# Mutating an antibody Fv against a DUF2508 protein

The site on this DUF2508 domain-containing protein from Bacillota posed a problem of mixed chemistry. Its helices presented acidic and basic side chains among aromatic and aliphatic ones, so a binder had to bury nonpolar surface while accommodating both kinds of charge.

Target sequence: MPKTAAREQHVNASDLSPEQQKLLRDVLKAREEWRAAHSYFNNASDPALVDHAILLLEAAERKYMFLLKEAKAQGLTVDAF

Starting Fv: VH: QVQLVQSGAEVKKPGSSVKVSCKASGYSLTLLYTHWVRQAPGQGLEWMGWIDADYDETQYNEKFKGRVTITADKSTSTAYMELSSLRSEDTAVYYCARGLSFLDYWGQGTTVTVSS VL: DIQMTQSPSSLSASVGDRVTITCKASQNINRLFAWYQQKPGKAPKSLISSASTLQSGVPSRFSGSGSGTDFTLTISSLQPEDFATYFCQQYGKNLWTFGQGTKVEIK

The two are predicted to dock like this:
Amino acid sequence: MPKTAAREQHVNASDLSPEQQKLLRDVLKAREEWRAAHSYFNNASDPALVDHAILLLEAAERKYMFLLKEAKAQGLTVDAF
Amino acid sequence: QVQLVQSGAEVKKPGSSVKVSCKASGYSLTLLYTHWVRQAPGQGLEWMGWIDADYDETQYNEKFKGRVTITADKSTSTAYMELSSLRSEDTAVYYCARGLSFLDYWGQGTTVTVSS
Amino acid sequence: DIQMTQSPSSLSASVGDRVTITCKASQNINRLFAWYQQKPGKAPKSLISSASTLQSGVPSRFSGSGSGTDFTLTISSLQPEDFATYFCQQYGKNLWTFGQGTKVEIK
């Protein structure tokens, strides 16, 4: 292979360890779970459902922020999005 | 390290528009909302809106009804807030900040002065 | 819209005093609530999220409590660097709203 293209910024997810790939997938899944919880909360009109939606939103946000911190501590970037 | 750097101070006439920039570094702009919050002299904080740069989705404070536009340019990692039809009561410091819900990192603020 | 009402609007206290600031939400926001500190000429700094979770680097003399509609920020032993304005914020509804602020002055 020619050496002239050795400056590689990012390649596909297969260059990460299996553990890093799982962490990245978990981060992305948690973000989507938070988005779903946020949408559910914003569209809930029944008072009993609003209380439930608040708890789900808090849990989803805590999970996402935890996983994001974990990924940053391991030097992972999610710039691939 | 996470950093939000805003454009410099602006002096504007009533009826004009201002566009403030907010350059993010140390994280991907698509991971968290970018919020805009303003503070009039001697006053409290007022939320203006947010953008989810991943989905290009926005939410605005109805108080500004059609006068505020929030955008993002992912290629330059920069969010923007444009406020049109400026009035003297729009004189304030304008902050960008990141977060899903609470705002963990803030830009340094941009002073916008609206005077005739 | 959820209105956030802080009490008091200002206070003066001595170094070493226990300071309590309250914030009331006009409707139930569970624990989706934060406190911020702002020093003159500076951007706000996050102190507490989720009503009681202390942010990294914030001294342990700061604590928060509450759920539902009534929330409290406590500074157990006021220090000279705690001179600032404190804002509460709700993030339990679409429209993020802040309290009007509490100015803490050191005598």

All structures and binding outcomes were computed, not measured. Numbering is sequential along each chain; binder residues are marked HC (heavy chain) or LC (light chain), and unmarked residues belong to the target. Each candidate was built on the incumbent, the best design so far.

## HC L100N and LC L32F/N94Y

HC Leu100 lay against Trp34, Glu61 and Tyr64, LC Leu32 met Ile54 and Glu58, and LC Asn94 hydrogen-bonded to Asn42. Versus the incumbent, the candidate was predicted to bind worse. It could not be placed reliably on the target. A polar amide may have suited the aromatic patch poorly, but no mutation was isolated.

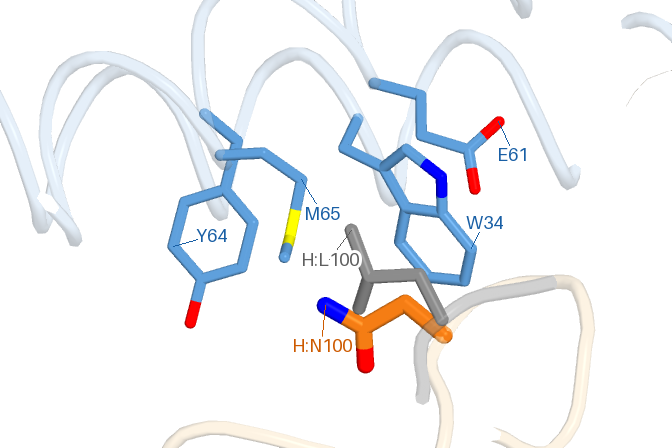
HC L100N with target Trp34, Glu61, Tyr64 and Met65, showing the old side chain in gray, the new in orange and the target in blue. Throughout, dashed lines are the polar contacts of just the one model drawn; only those that persist from model to model count as bonds in the text.

## HC E57F and LC N30I/K93Y

HC Glu57 formed a salt bridge with Arg35, while LC Asn30 touched Ile54 and LC Lys93 rested against Phe41. The variant was expected to bind less avidly than the incumbent. Its binding geometry was uncertain. Phenylalanine could not preserve the salt bridge, though either LC mutation might also have contributed.

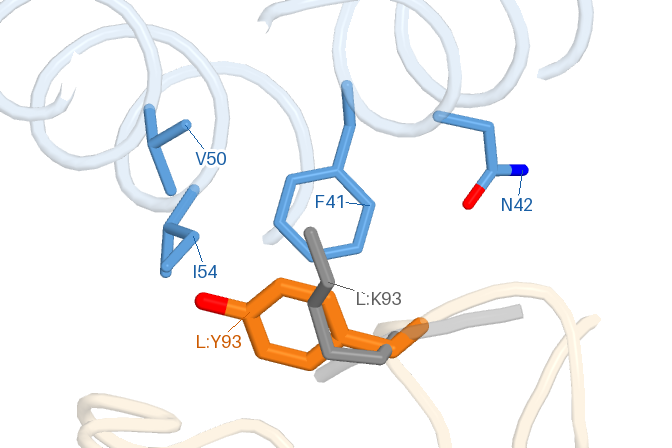
LC K93Y with target Phe41, Asn42, Val50 and Ile54.

## LC S50Q

LC Ser50 only grazed Glu58 and Arg62. With glutamine there, predicted binding stayed put. The longer side chain hydrogen-bonded to Arg62 and the Glu58 backbone, and contacts formed elsewhere, but HC Ser101 lost its backbone hydrogen bond to Glu61. These changes may have offset one another.

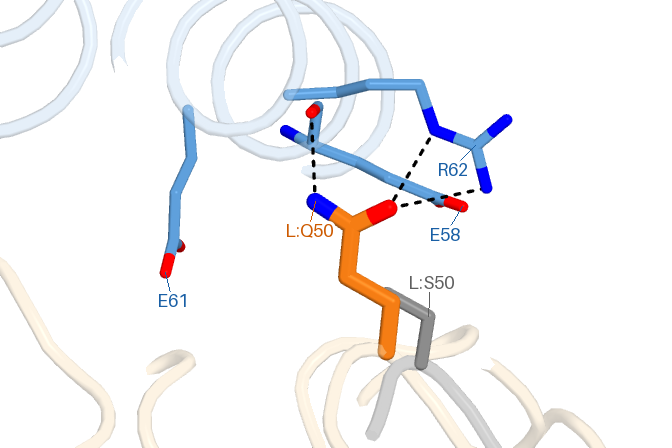
LC S50Q with target Glu58, Glu61 and Arg62.

## LC N30Y

LC Asn30, in CDR-L1, sat against Ile54. The change to tyrosine increased the binder's predicted affinity. The ring kept that contact, and LC Lys93 gained hydrogen bonds to the backbone of Phe41 and Ala44. A broader side chain probably covered Ile54 better and helped seat the neighbouring loop. This candidate became the incumbent.

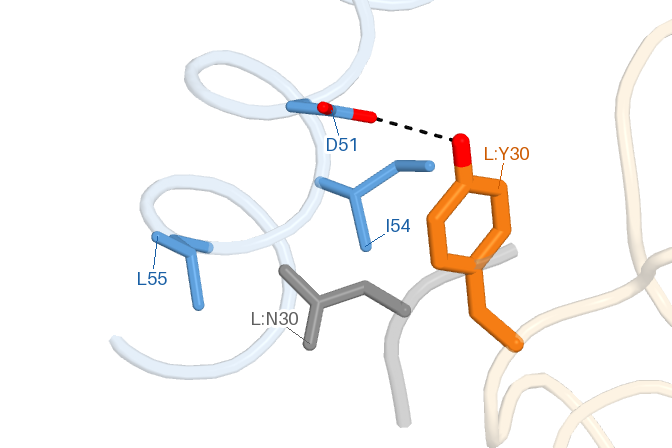
LC N30Y with target Asp51, Ile54 and Leu55.

## HC D52R/Y55R and LC S50E

HC Asp52 paired with Arg35, HC Tyr55 hydrogen-bonded to Glu32 and leaned on Arg35, and LC Ser50 brushed Arg62. The computed result was a large loss relative to the incumbent, with no dependable model of the complex. Reversing the charge at HC 52 plausibly replaced attraction to Arg35 with repulsion, although the mutations were not separated here.

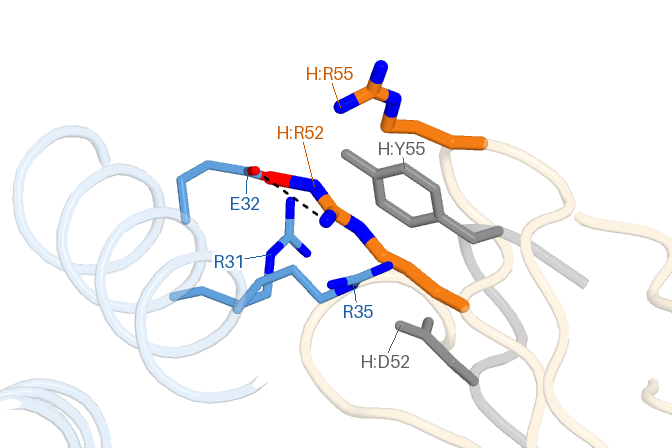
HC D52R/Y55R with target Arg31, Glu32 and Arg35.

## HC Y27W

HC Tyr27, in CDR-H1, made only glancing contact with Glu8. Versus the incumbent, the tryptophan variant was predicted to bind about equally well. The indole reached Leu68 and Lys72, while LC Lys93 lost its hydrogen bond to the Phe41 backbone. Extra contact at this edge apparently offered little net benefit.

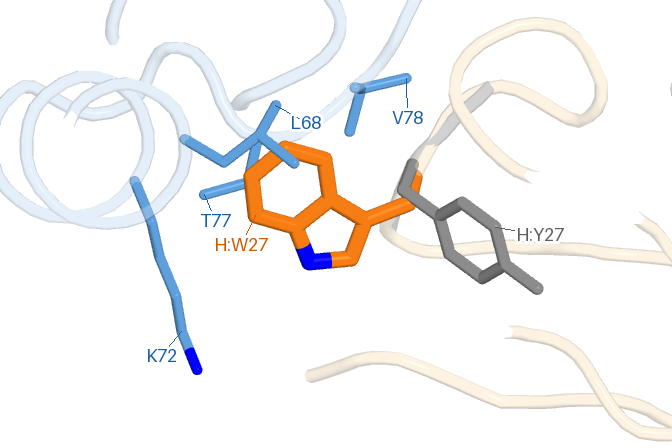
HC Y27W with target Leu68, Lys72, Thr77 and Val78.

## HC S28T and LC Y30I/W96I

HC Ser28 skimmed Val78, LC Tyr30 covered Ile54, and LC Trp96 had no persistent target contact. The variant was expected to bind less avidly than the incumbent. No trustworthy arrangement emerged. Losing the LC 30 ring was one possible cause; another was losing a tryptophan that may have supported the binder's own loops.

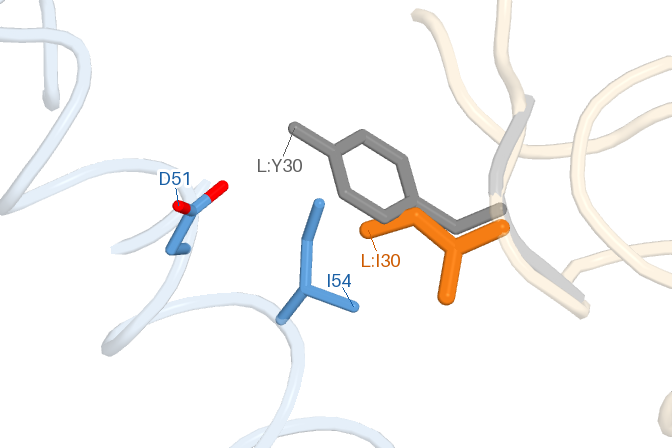
LC Y30I with target Asp51 and Ile54, the variant laid onto the earlier design's pose.

## HC G26S

HC Gly26 lay just within reach of Glu8. On mutation to serine, computed binding was essentially unchanged. The serine found no lasting partner, suggesting that a small side chain at this peripheral position mattered little.

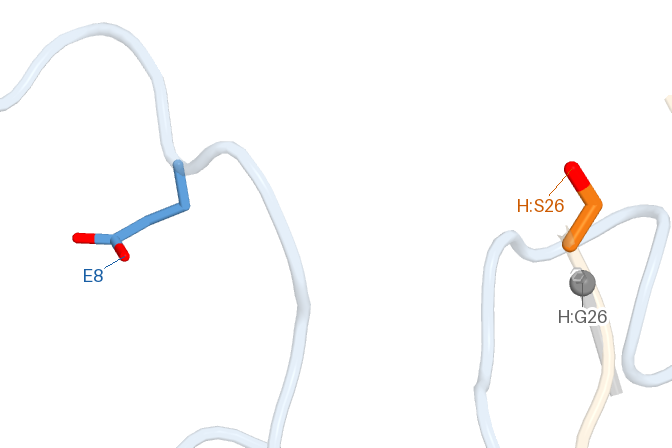
HC G26S with target Glu8.

## HC Y55R

HC Tyr55, in CDR-H2, hydrogen-bonded to Glu32 and lay alongside Arg35. Introducing arginine on its own increased predicted affinity. It formed a salt bridge with Glu32 and still lay against Arg35, despite their like charges. The new ion pair presumably outweighed that repulsion, perhaps helped by nearby binder carboxylates. This candidate became the incumbent, and its result pointed to the other mutations as the source of the loss with HC D52R/Y55R and LC S50E.

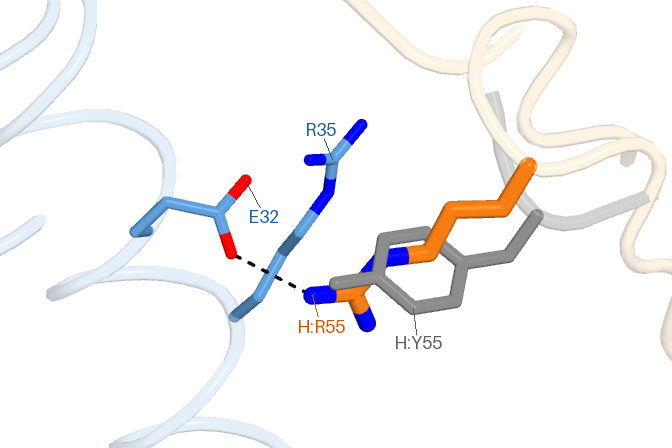
HC Y55R with target Glu32 and Arg35.

## HC D52E

HC Asp52 held a salt bridge to Arg35. For the glutamate variant, the prediction was parity with the incumbent. The bridge persisted, and HC Asp54 no longer sat close to the like-charged Glu32. Charge seemed to matter more here than side-chain length.

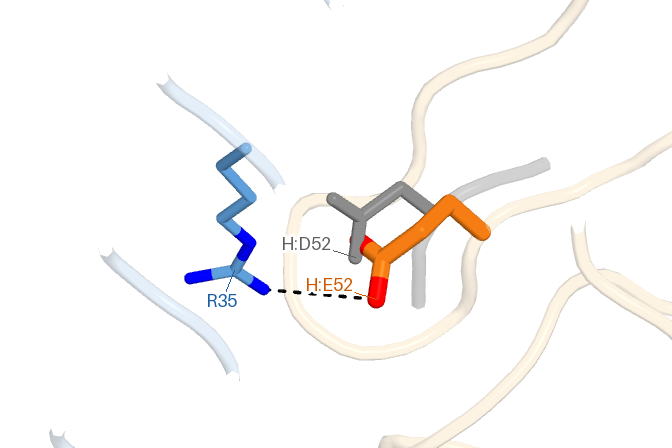
HC D52E with target Arg35.

## LC Y30L

In the current complex, LC Tyr30 contacted Ile54 and Asp51 and hydrogen-bonded to the latter. Versus the incumbent, the leucine variant was predicted to bind far worse. Leucine touched both residues but could not make the hydrogen bond. Although HC contacts with Met65 appeared, LC Leu32 lost Phe41, and LC Lys93 lost its packing against Phe41 and Asn42. Tyrosine therefore seemed to supply both a polar anchor and a shape that seated the light chain.

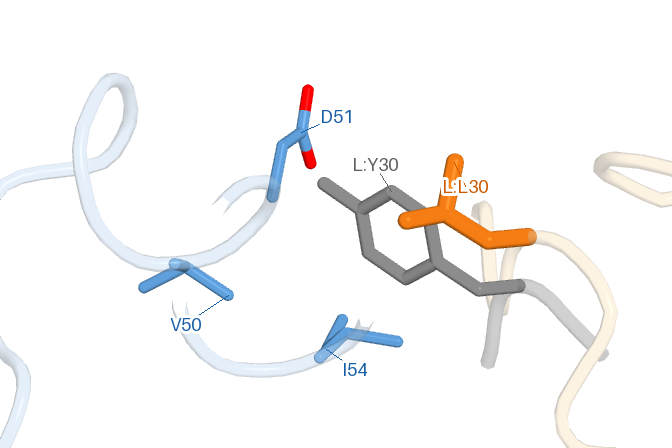
LC Y30L with target Val50, Asp51 and Ile54.

## HC S101T

HC Ser101, in CDR-H3, hydrogen-bonded to Glu61 through both backbone and side chain. The threonine variant was expected to bind about as well as the incumbent. It kept the side-chain bond and traded the backbone bond for packing against Glu61, apparently an even exchange.

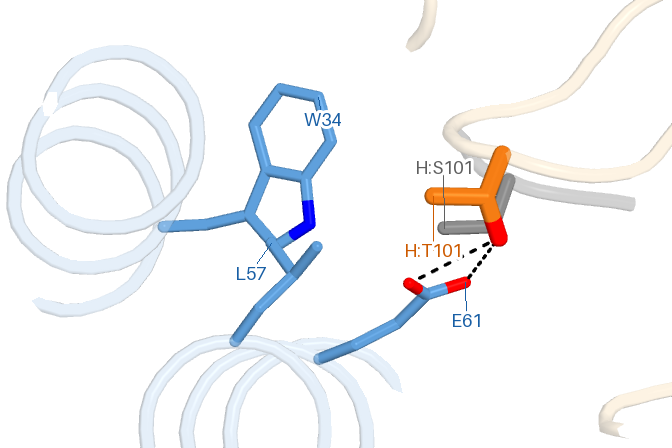
HC S101T with target Trp34, Leu57 and Glu61.

## HC L100V

HC Leu100 nestled among Trp34, Glu61 and Tyr64. With valine, predicted binding went down. All three contacts remained and Met65 was added, but HC Ser101 lost its backbone hydrogen bond to Glu61. The shorter, β-branched residue may have filled the space less well or shifted the loop.

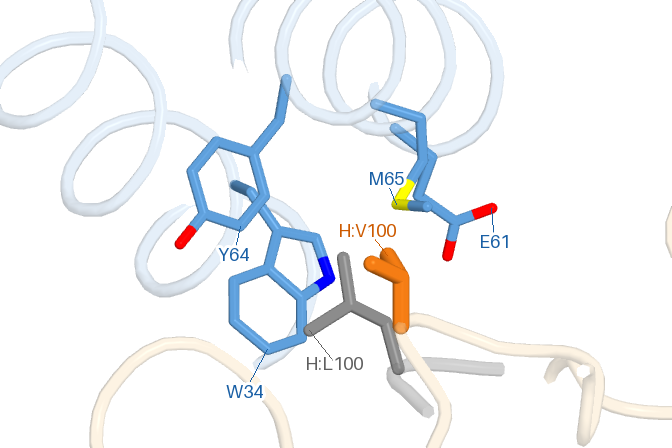
HC L100V with target Trp34, Glu61, Tyr64 and Met65.

## HC L31Y and LC L32G/W96Y

HC Leu31 touched Leu68 and Phe81, with a backbone hydrogen bond to Tyr64. LC Leu32 contacted Phe41, Ile54 and Glu58, and LC Trp96 grazed His38. Together, the mutations sharply decreased predicted affinity.

HC Tyr31 kept Tyr64 and Leu68 but exchanged Phe81 for Val78, while HC Thr30 and HC Asp54 lost their bonds to Arg31. LC Gly32 scarcely reached Ile54, and LC Tyr96 made no stable contact. A cavity at LC 32 and a displaced CDR-H1 were both plausible, inseparable causes.

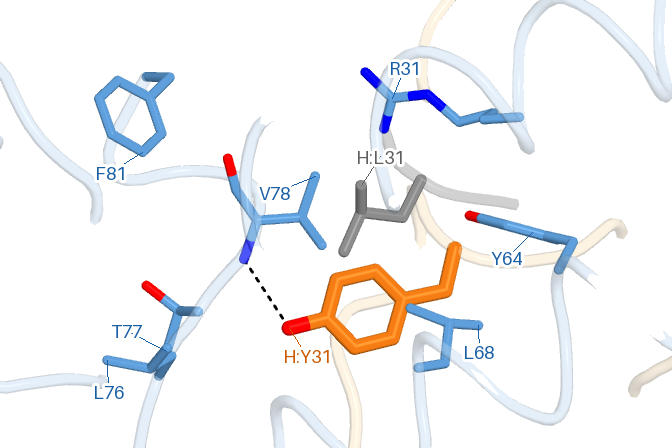
HC L31Y with target Arg31, Tyr64, Leu68, Leu76, Thr77, Val78 and Phe81.

## HC D52E/S101T and LC G92F

HC Asp52 paired with Arg35, HC Ser101 bonded to Glu61, and LC Gly92, in CDR-L3, lay at the fringe of Phe41. The computed result was a gain in binding over the incumbent. Both HC positions kept their partners, and LC Phe92 settled against Phe41 and Val50. Since each HC mutation had been neutral alone, covering this hydrophobic patch was the likeliest explanation, although LC G92F was never tested separately. All three mutations were carried forward.

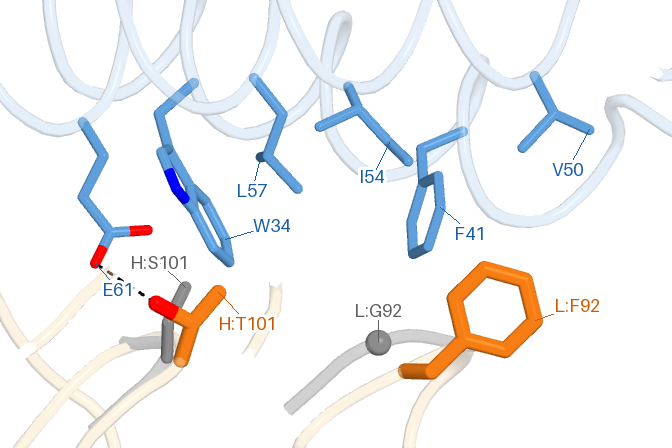
HC S101T and LC G92F with target Trp34, Phe41, Val50, Ile54, Leu57 and Glu61.

## HC T30N

HC Thr30 hydrogen-bonded to Arg31 through its backbone. Versus the incumbent, the asparagine variant was predicted to bind about equally well. That bond survived, probably because it did not depend on the side chain, though LC Lys93 lost its bond to the Phe41 backbone.

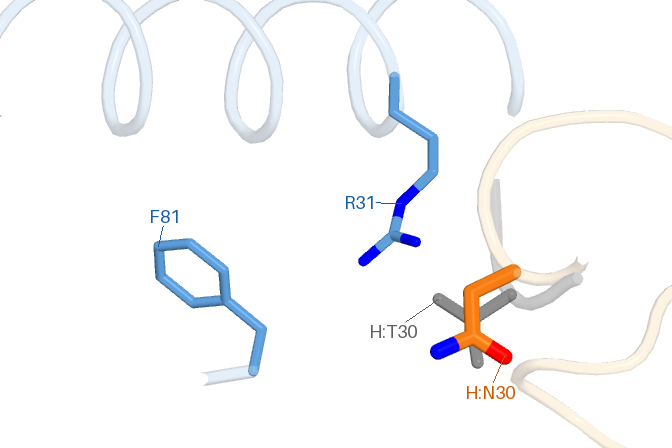
HC T30N with target Arg31 and Phe81.

## LC L95P

LC Leu95, in CDR-L3, had no regular contact with the target. The proline variant was expected to bind about as well as the incumbent. Proline also stayed clear of the target. LC Lys93 lost its contacts with Phe41 and Ala44, while LC Ser50 gained a hydrogen bond to Glu58; these shifts did not readily explain the parity.

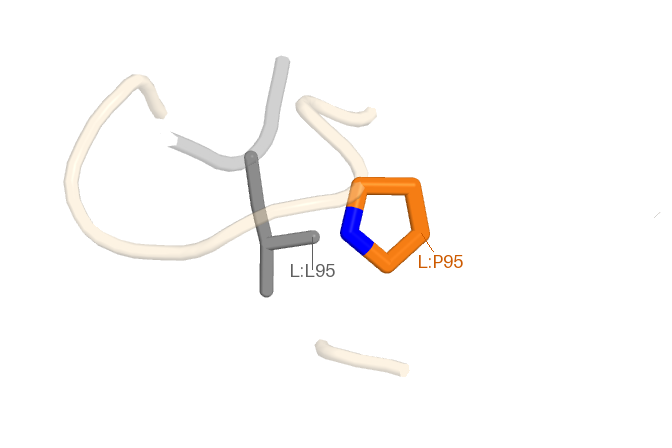
LC L95P, with no target residue close enough to be drawn.

## The resulting design

The best design carried HC D52E/Y55R/S101T and LC N30Y/G92F. It was predicted to bind far better than the starting Fv, with moderate confidence in the modelled interface.

Final sequence: VH: QVQLVQSGAEVKKPGSSVKVSCKASGYSLTLLYTHWVRQAPGQGLEWMGWIEADRDETQYNEKFKGRVTITADKSTSTAYMELSSLRSEDTAVYYCARGLTFLDYWGQGTTVTVSS VL: DIQMTQSPSSLSASVGDRVTITCKASQNIYRLFAWYQQKPGKAPKSLISSASTLQSGVPSRFSGSGSGTDFTLTISSLQPEDFATYFCQQYFKNLWTFGQGTKVEIK

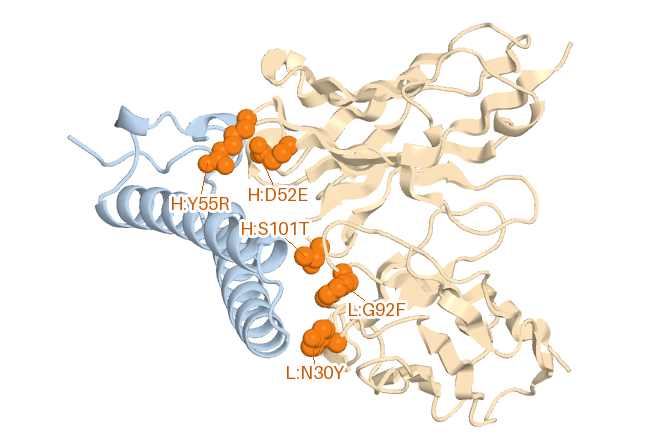
The final complex, with the target in pale blue, the binder in pale orange and side chains differing from the start as orange spheres.

## What the target wanted from a binder

The predictions favored aromatic cover for the patch around Phe41, Val50 and Ile54: tyrosine at LC 30, within reach of Asp51, and probably phenylalanine at LC 92, beside LC Leu32. At the centre they favored leucine at HC 100 against Trp34 and Tyr64, with serine or threonine at HC 101 for Glu61.

In CDR-H2, the preferred charges were matched to individual partners: either acid at HC 52 for Arg35, and arginine at HC 55 for Glu32. The modelled interface also rested on HC Asp54 pairing with Arg31 and Arg35, LC Arg31 pairing with Glu58, and HC Leu31 and HC Leu32 meeting Leu68, although their individual contributions were not isolated.

The predictions argued against leucine at LC 30 and valine at HC 100. Less certainly, since these came in combinations, they disfavored removing acids facing Arg35, making HC 100 polar, emptying LC 32 or replacing LC Trp96. Additional peripheral contacts, as at HC 27 and LC 50, brought no predicted advantage.